# Designing a nanobody against UPF0235 protein FJR47_04130

The target was UPF0235 protein FJR47_04130 from Sulfurimonas, or possibly one domain of it.

Target sequence: MKARDLECIFYEWDRDVLVLNILGTPAAKRDVIGKVRGNQLKVSVKAQPEGGRATDYMVSFLAKEFGVSASNIEVVYGRESIHKQLRIKAPKKLPKVIEYK

Starting nanobody, numbered sequentially along the chain: QVQLVESGGGSVQAGGSLRLSCAASGYTYSILRMGWFRQAPGKEREGVAALYTDNGQTYYADSVKGRFTVSLDNAKNTVYLQMNSLKPEDTALYYCAARGRRGPLLGGERGYAYWGQGTQVTVSA

Backbone model:
């Protein structure tokens, strides 16, 4: 048992940049930021999973949710995978499960 | 890119104290978080304490809370682990580790890219 390995991390702050692990669900009924699962935050979007287009749609959705422009969100990896890492510059809004540093 | 060197290990009797040091060198601006891990014989390596370099926030394993303190001297790029009220079960090889700002966001040791050689701590009854 590794109760915490110091903590179960689905996000981390690098100065004013929020680094975020995403478990994506494309082709969902709703756009929603879901629950934490392990080291990932579940995010559902209505967009179909085609050639990174669901990821572009998700970035636009998250831009609104975090109060930034889409250009302030970097897809570090996973553009064509449900497992993604994003970097969100200076978010103005946060879901409750994420605390400001 | 980043090198970590631990020191300060040794032998002490239960109830004693030790202070471990970890000097970081190289491209130290890339370090987001520094931590201490330990591995006892026959056991998996486990996290002990961690510290964020930007704001000094700290985290501790439940087994060491209240007894161990992690701290940072920014001028020296050195992280310390003050270990008080030591117990025989604290006997282990202690490693300093560092997490880069752009590395994978994983829990535990898998999130740390840079590792020291380890320093032995032995606590006798």
């Amino acid at each position: 048992m590794k109760a915490r390995d110091l903590e179960c991390i689905f996000y981390e702050w690098d100065r004013d940049v929020l680094v975020l692990n995403i478990l994506g669900t494309p082709a969902a009924k709703r756009d929603v930021i879901g629950k934490v699962r392990g080291n990932q935050l579940k995010v559902s979007v209505k967009a179909q999973p085609e050639g990174g287009r669901a990821t572009d749609y998700m970035v636009s959705f998250l831009a609104k949710e975090f109060g930034v422009s889409a250009s302030n969100i970097e897809v570090v990896y996973g553009r064509e995978s449900i497992h993604k890492q994003l970097r969100i510059k200076a978010p103005k809004k946060l879901p409750k499960v994420i605390e400001y540093k | 890119q980043v090198q970590l060197v631990e020191s300060g290990g040794g032998s002490v009797q239960a109830g004693g104290s030790l202070r471990l040091s970890c000097a970081a060198s190289g491209y130290t601006y890339s370090i987001l978080r520094m931590g201490w891990f330990r591995q006892a014989p026959g056991k998996e390596r486990e996290g002990v304490a961690a510290l964020y370099t930007d704001n000094g926030q700290t985290y501790y394993a439940d087994s060491v809370k209240g007894r161990f303190t992690v701290s940072l001297d920014n001028a020296k790029n050195t992280v310390y682990l003050q270990m008080n009220s030591l117990k025989p079960e604290d006997t282990a090889l202690y490693y300093c580790a560092a997490r880069g700002r752009r590395g994978p966001l994983l829990g535990g040791e898998r999130g740390y890219a840079y590792w020291g050689q380890g320093t032995q701590v032995t606590v006798s009854a």

All structures and outcomes here were computed by a structure prediction model, not measured, and real binding may differ.

## The charged residues of CDR3

We began in the binder's CDR3 by changing arginine 102 to aspartate. The arginine formed a salt bridge with the target's Glu74 and lay against its Arg87, despite their like charges. Under this replacement, predicted binding was worse, and the starting design remained the current lead. The model could not place the variant reliably. Aspartate may have been repelled by Glu74, or too short to cover Arg87.

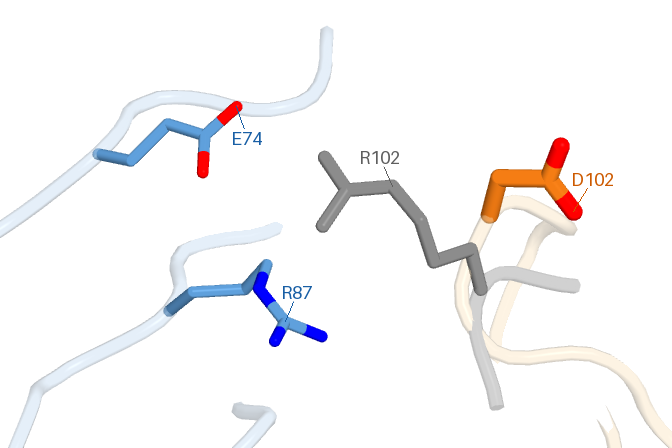
Arginine 102 to aspartate near the target's Glu74 and Arg87, with the old side chain gray, the new one orange and target residues blue. Only one of the repeated predictions is pictured each time, with dashes for its possible hydrogen bonds; the text counts only contacts that most of the models share.

Round two changed arginine 99 to methionine, at a CDR3 position that rested on the target's Glu12 and formed a salt bridge with it. The predicted interface was worse than that of the current lead, and its geometry was uncertain. Methionine is long but neutral, so the missing charge was the likely cost.

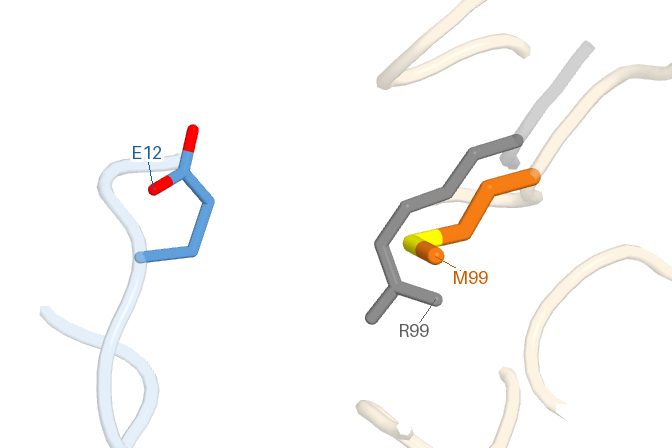
Arginine 99 to methionine beside the target's Glu12.

Next came arginine 101 to glutamine. This arginine lay along the target's Asp14 and like-charged Arg15, made a salt bridge to Asp14, and hydrogen-bonded through the backbone to Arg87. Per the model, the replacement probably lowered affinity. No dependable arrangement emerged, which suggested that pairing with Asp14 was worth more than relieving any repulsion from Arg15.

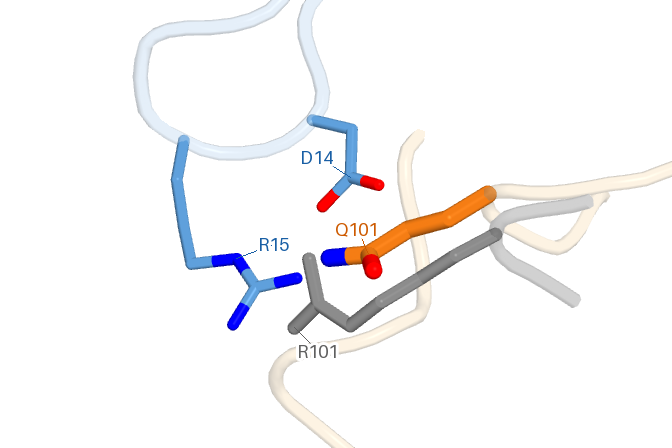
Arginine 101 to glutamine near the target's Asp14 and Arg15.

Round four took arginine 102 to glutamine, again between the target's Glu74 and Arg87. This left the binder's predicted hold looser than the current lead's, with its placement in doubt. Glutamine brought no negative charge, so repulsion from Glu74 could not be the whole story at this position.

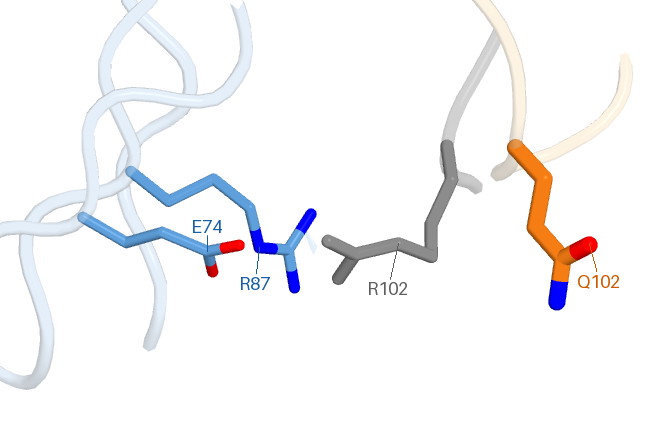
Arginine 102 to glutamine near the target's Glu74 and Arg87.

Round five changed that same Glu74 partner, arginine 102, to histidine. The variant's modeled engagement with the target faded, and it found no clear binding position. Histidine is shorter and mostly uncharged, and perhaps could not both reach Glu74 and cover Arg87.

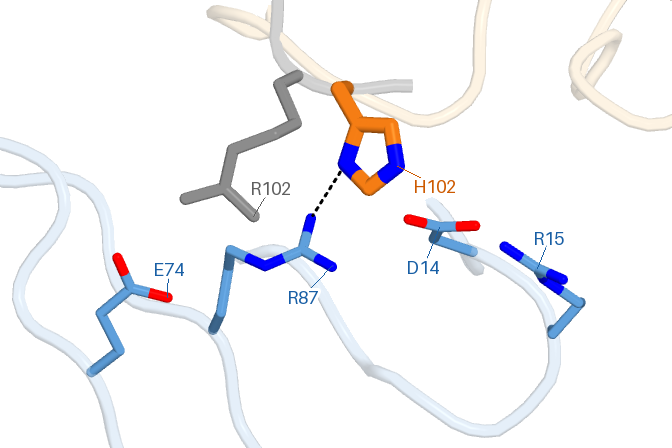
Arginine 102 to histidine with the target's Asp14, Arg15, Glu74 and Arg87.

## The contacts of CDR3 and CDR1

Round six changed leucine 105 to arginine. This CDR3 leucine nestled among the target's Ile9, Tyr11, Glu12, Val19 and Asn21, with backbone hydrogen bonds to Asn21 and Asn39. When the replacement was modeled, the complex was destabilized and could not be pinned down. A long, charged side chain probably fitted poorly in this partly hydrophobic site.

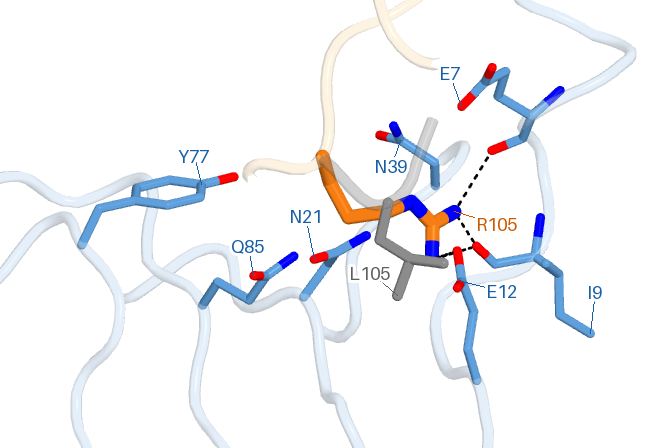
Leucine 105 to arginine among target residues including Ile9, Glu12, Asn21 and Asn39.

Round seven combined leucine 32 to valine, in CDR1, with arginine 102 to phenylalanine. The leucine had leaned on the target's Glu12, and the arginine on Glu74 and Arg87. Under the pair, predicted binding was worse, with no trustworthy structure to inspect. Valine has less reach and phenylalanine cannot hydrogen-bond to Glu74, but their effects could not be separated. The starting design still led.

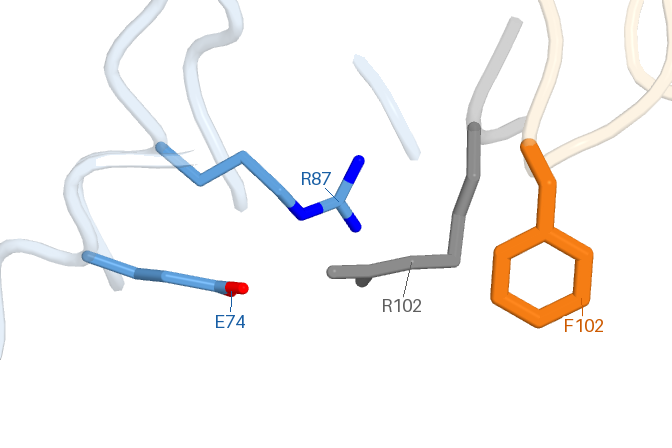
Arginine 102 to phenylalanine near the target's Glu74 and Arg87, with the variant laid onto the earlier pose.

## Near the target's N terminus

Round eight changed alanine 50 to leucine, in CDR2, where the alanine only grazed the target's Leu6. The predicted interface was better than that of the current lead, so this variant took over. Leu50 merely brushed the target's Asp5. The larger side chain may have filled spare room, though so light a contact did not really explain the gain.

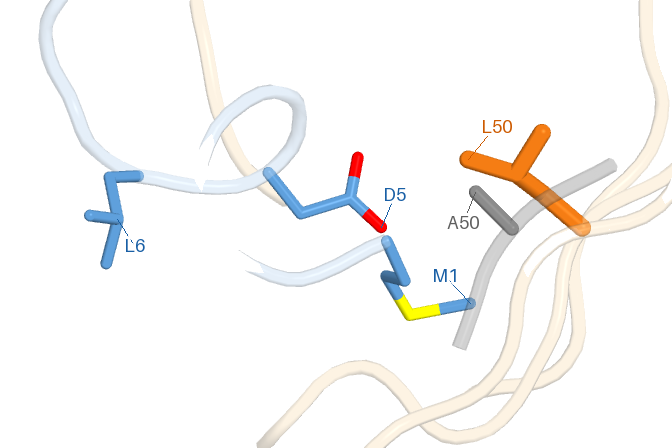
Alanine 50 to leucine near the target's Met1, Asp5 and Leu6.

With Leu50 in place, we changed glycine 107 to proline, at a CDR3 position in faint contact with the target's Glu7. Per the model, this probably boosted affinity, and it became the current lead. Pro107 sat against Glu7, and its ring may also have stiffened the loop.

Elsewhere, the binder's Tyr59 met the target's Ile9, and its Asp54 traded packing against Arg15 for a hydrogen bond to that residue's backbone. The binder's Asp62 approached the like-charged Asp5, while its Arg33 lost a salt bridge to Glu12 and its Gly103 a backbone hydrogen bond to Gln85.

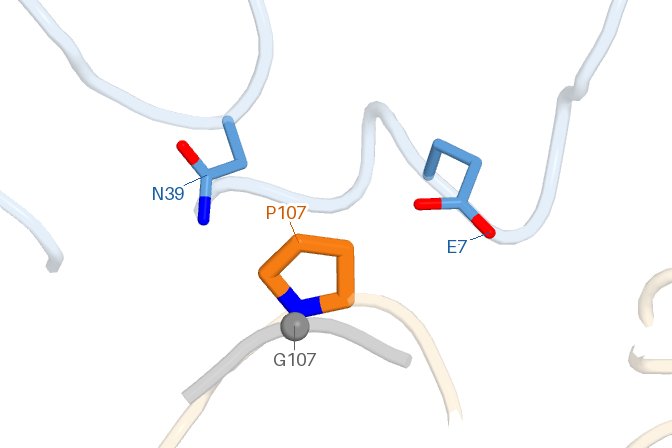
Glycine 107 to proline near the target's Glu7 and Asn39, with the old binder laid onto the new pose.

## Across CDR2 and CDR3

Round ten paired aspartate 54 to histidine with leucine 106 to proline. The CDR2 aspartate sat near the target's like-charged Asp14 and bonded to the Arg15 backbone, while the CDR3 leucine skimmed Asn39. Together they left the predicted hold far looser, with no settled orientation. Losing the hydrogen bond or kinking CDR3 with adjacent prolines could each have been responsible.

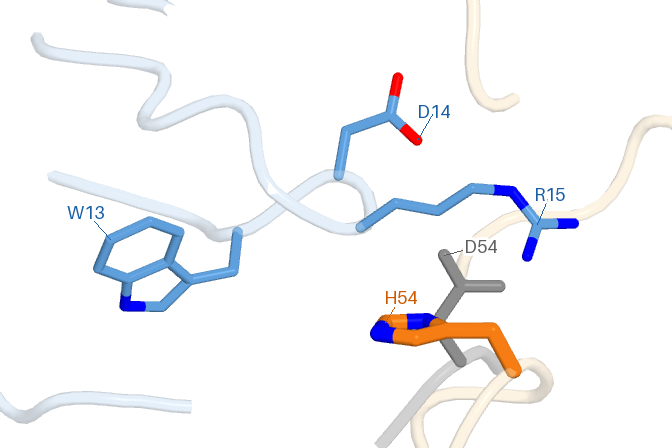
Aspartate 54 to histidine near the target's Trp13, Asp14 and Arg15.

Round eleven changed arginine 102 to tyrosine, where the arginine still contacted the target's Glu74 and Arg87. The variant's predicted engagement faded sharply, and the model was unsure where it sat. In this sequence, a ring and hydroxyl apparently did not make up for the salt bridge.

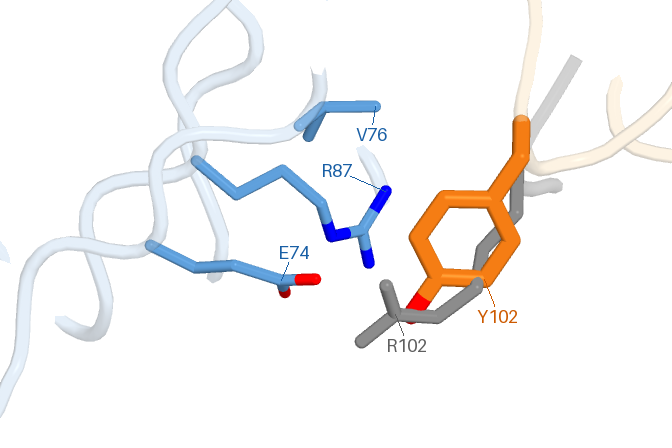
Arginine 102 to tyrosine near the target's Glu74, Val76 and Arg87.

Then came leucine 105 to tryptophan. In the current lead, the leucine touched the target's Phe10, Tyr11, Glu12 and Asn21, with a backbone hydrogen bond to Asn21. When this was modeled, the complex was strongly destabilized and poorly defined. Tryptophan is hydrophobic but bulky, so, as with arginine, the site may have lacked room.

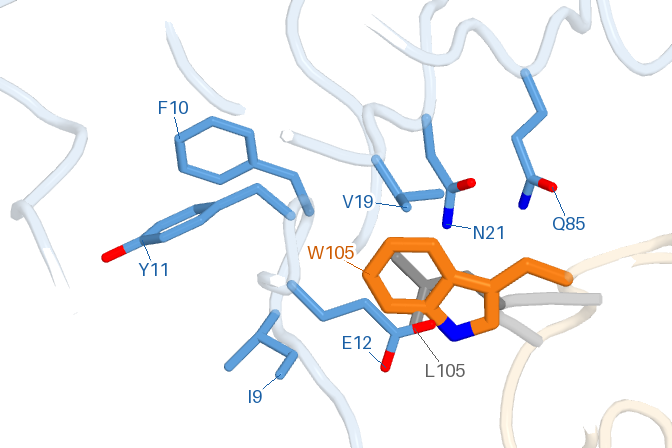
Leucine 105 to tryptophan among target residues including Phe10, Tyr11, Glu12 and Asn21.

Round thirteen changed alanine 113 to glycine, at a CDR3 position with no consistent target contact. Under this replacement, predicted binding was essentially unaffected, and the current lead stayed. Glycine made no steady contact either, but the binder shifted. Its Arg33 regained the salt bridge to the target's Glu12, Asp54 returned to packing against Arg15, Tyr59 left Ile9, and Asp62 withdrew from Asp5. Those trades apparently balanced out.

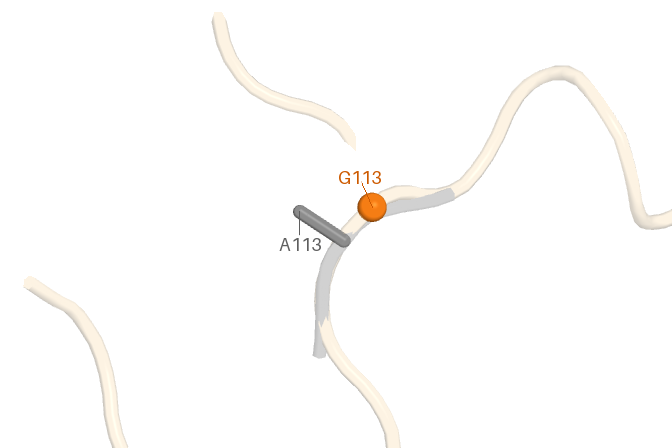
Alanine 113 to glycine, with no target residue close enough to be drawn.

Round fourteen took arginine 102 to glutamate, beside its target partners Glu74 and Arg87. The predicted interface was far worse than that of the current lead, and no reliable complex formed in the model. Glutamate might have paired with Arg87, but repulsion from Glu74 and the lost salt bridge probably counted for more.

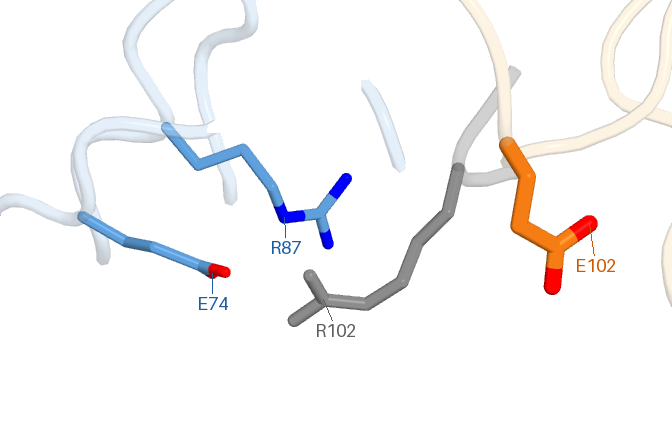
Arginine 102 to glutamate near the target's Glu74 and Arg87.

## Around the target's Lys101 and Glu12

Round fifteen changed asparagine 55 to glutamate, at a CDR2 position just within reach of the target's Lys101. Per the model, this probably did not alter affinity, and it was not kept. Glu55 did form a salt bridge with Lys101, alongside the same contact trades as in round thirteen. A bridge to a flexible terminal residue may simply have been worth little.

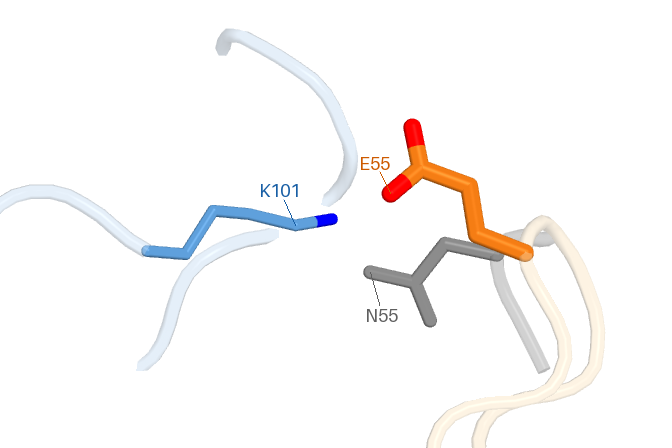
Asparagine 55 to glutamate near the target's Lys101, with the old binder laid onto the new pose.

Round sixteen changed leucine 32 to asparagine, where the CDR1 leucine now covered the target's Glu12 and Asp14. This left the predicted hold far looser than the current lead's. Asn32 hydrogen-bonded to Glu12 and the binder's Arg33 regained its salt bridge, but the binder moved. Its Tyr52 lost a hydrogen bond to Glu12, Asp54 lost its bond to Arg15, and Tyr59 slipped off Ile9. Leucine's packing had probably helped seat the neighboring loops.

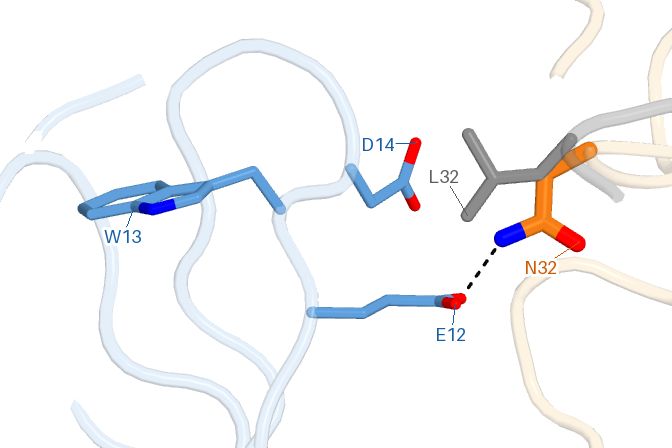
Leucine 32 to asparagine near the target's Glu12, Trp13 and Asp14.

Round seventeen combined arginine 99 to lysine with arginine 102 to tyrosine. The first arginine formed a salt bridge with the target's Glu12, and the second contacted Glu74 and Arg87. The variant's predicted engagement intensified, making it the current lead.

Lys99 kept the salt bridge, while Tyr102 hydrogen-bonded to Glu74 and lay across Glu74, Val76 and Arg87. The binder's Arg33 again paired with Glu12 and pressed against it, Asp54 reverted to packing against Arg15, and Tyr59 left Ile9. The same tyrosine alone had fared far worse, so its benefit seemed to depend on the lysine, which perhaps let the loop settle differently. Lysine was never tried alone.

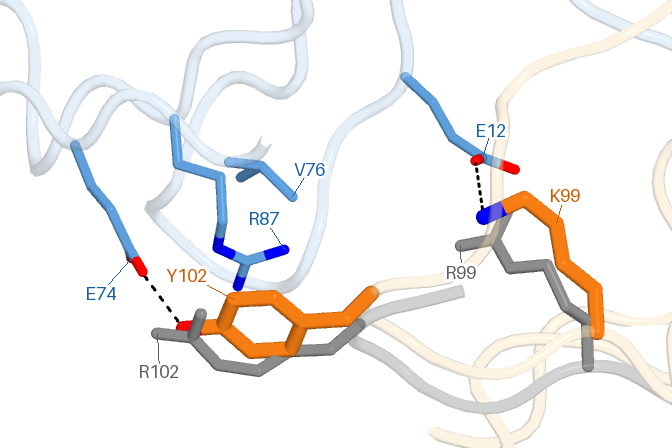
Arginine 99 to lysine and arginine 102 to tyrosine with the target's Glu12, Glu74, Val76 and Arg87.

On this new background, round eighteen repeated asparagine 55 to glutamate, with the asparagine still glancing off the target's Lys101. When it was modeled, the complex was strongly destabilized and its arrangement became uncertain. The contacts did not explain why a previously neutral replacement now cost so much.

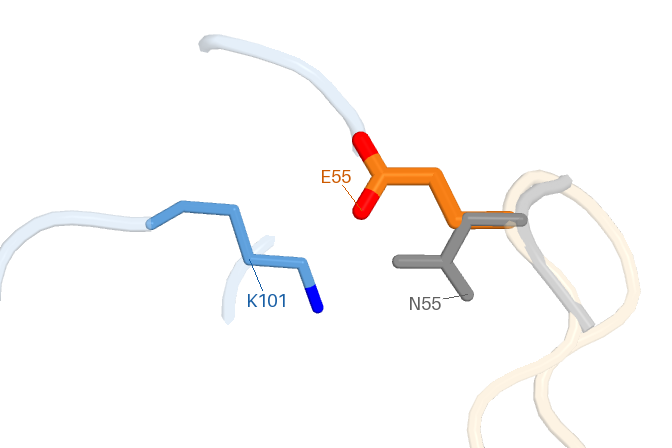
Asparagine 55 to glutamate near the target's Lys101, with the variant laid onto the earlier pose.

## The interface as a whole

The best design came from round seventeen and carried Leu50, Lys99, Tyr102 and Pro107. Its predicted binding was far better than that of the start, though its interface was modeled with only moderate confidence.

Final sequence: QVQLVESGGGSVQAGGSLRLSCAASGYTYSILRMGWFRQAPGKEREGVALLYTDNGQTYYADSVKGRFTVSLDNAKNTVYLQMNSLKPEDTALYYCAAKGRYGPLLPGERGYAYWGQGTQVTVSA

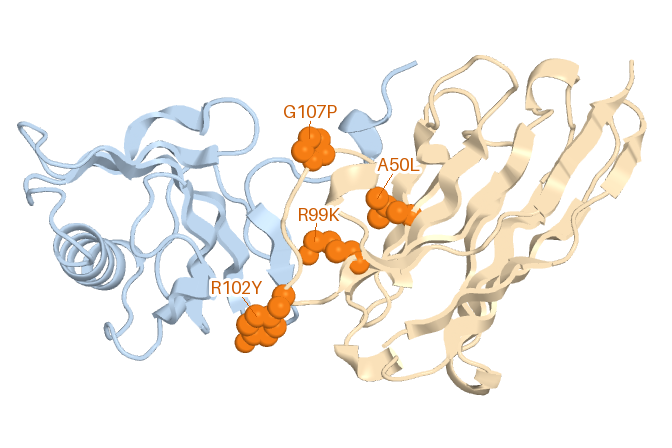
The final complex, with the target pale blue, the binder pale orange and side chains that differ from the start as orange spheres.

So what did this target want? The predictions favored positive charge at binder positions 99 and 101, facing the target's Glu12 and Asp14. The binder's Leu32, Arg33 and Tyr52 also gathered around Glu12, making it the center of the interface.

At binder position 102, they favored a side chain able to bond with Glu74 while covering Arg87: arginine, or tyrosine when accompanied by Lys99. They also favored leucine at 105, tucked against the target's Tyr11, Glu12 and Asn21, leucine at 50, which ended up against Leu6, and proline at 107.

The predictions argued against neutral residues at 99 or 101, acidic or shorter polar residues at 102, larger residues at 105, asparagine at 32 and glutamate at 55. Since the same replacement could fare very differently beside different neighbors, they favored judging each one in the sequence that would carry it.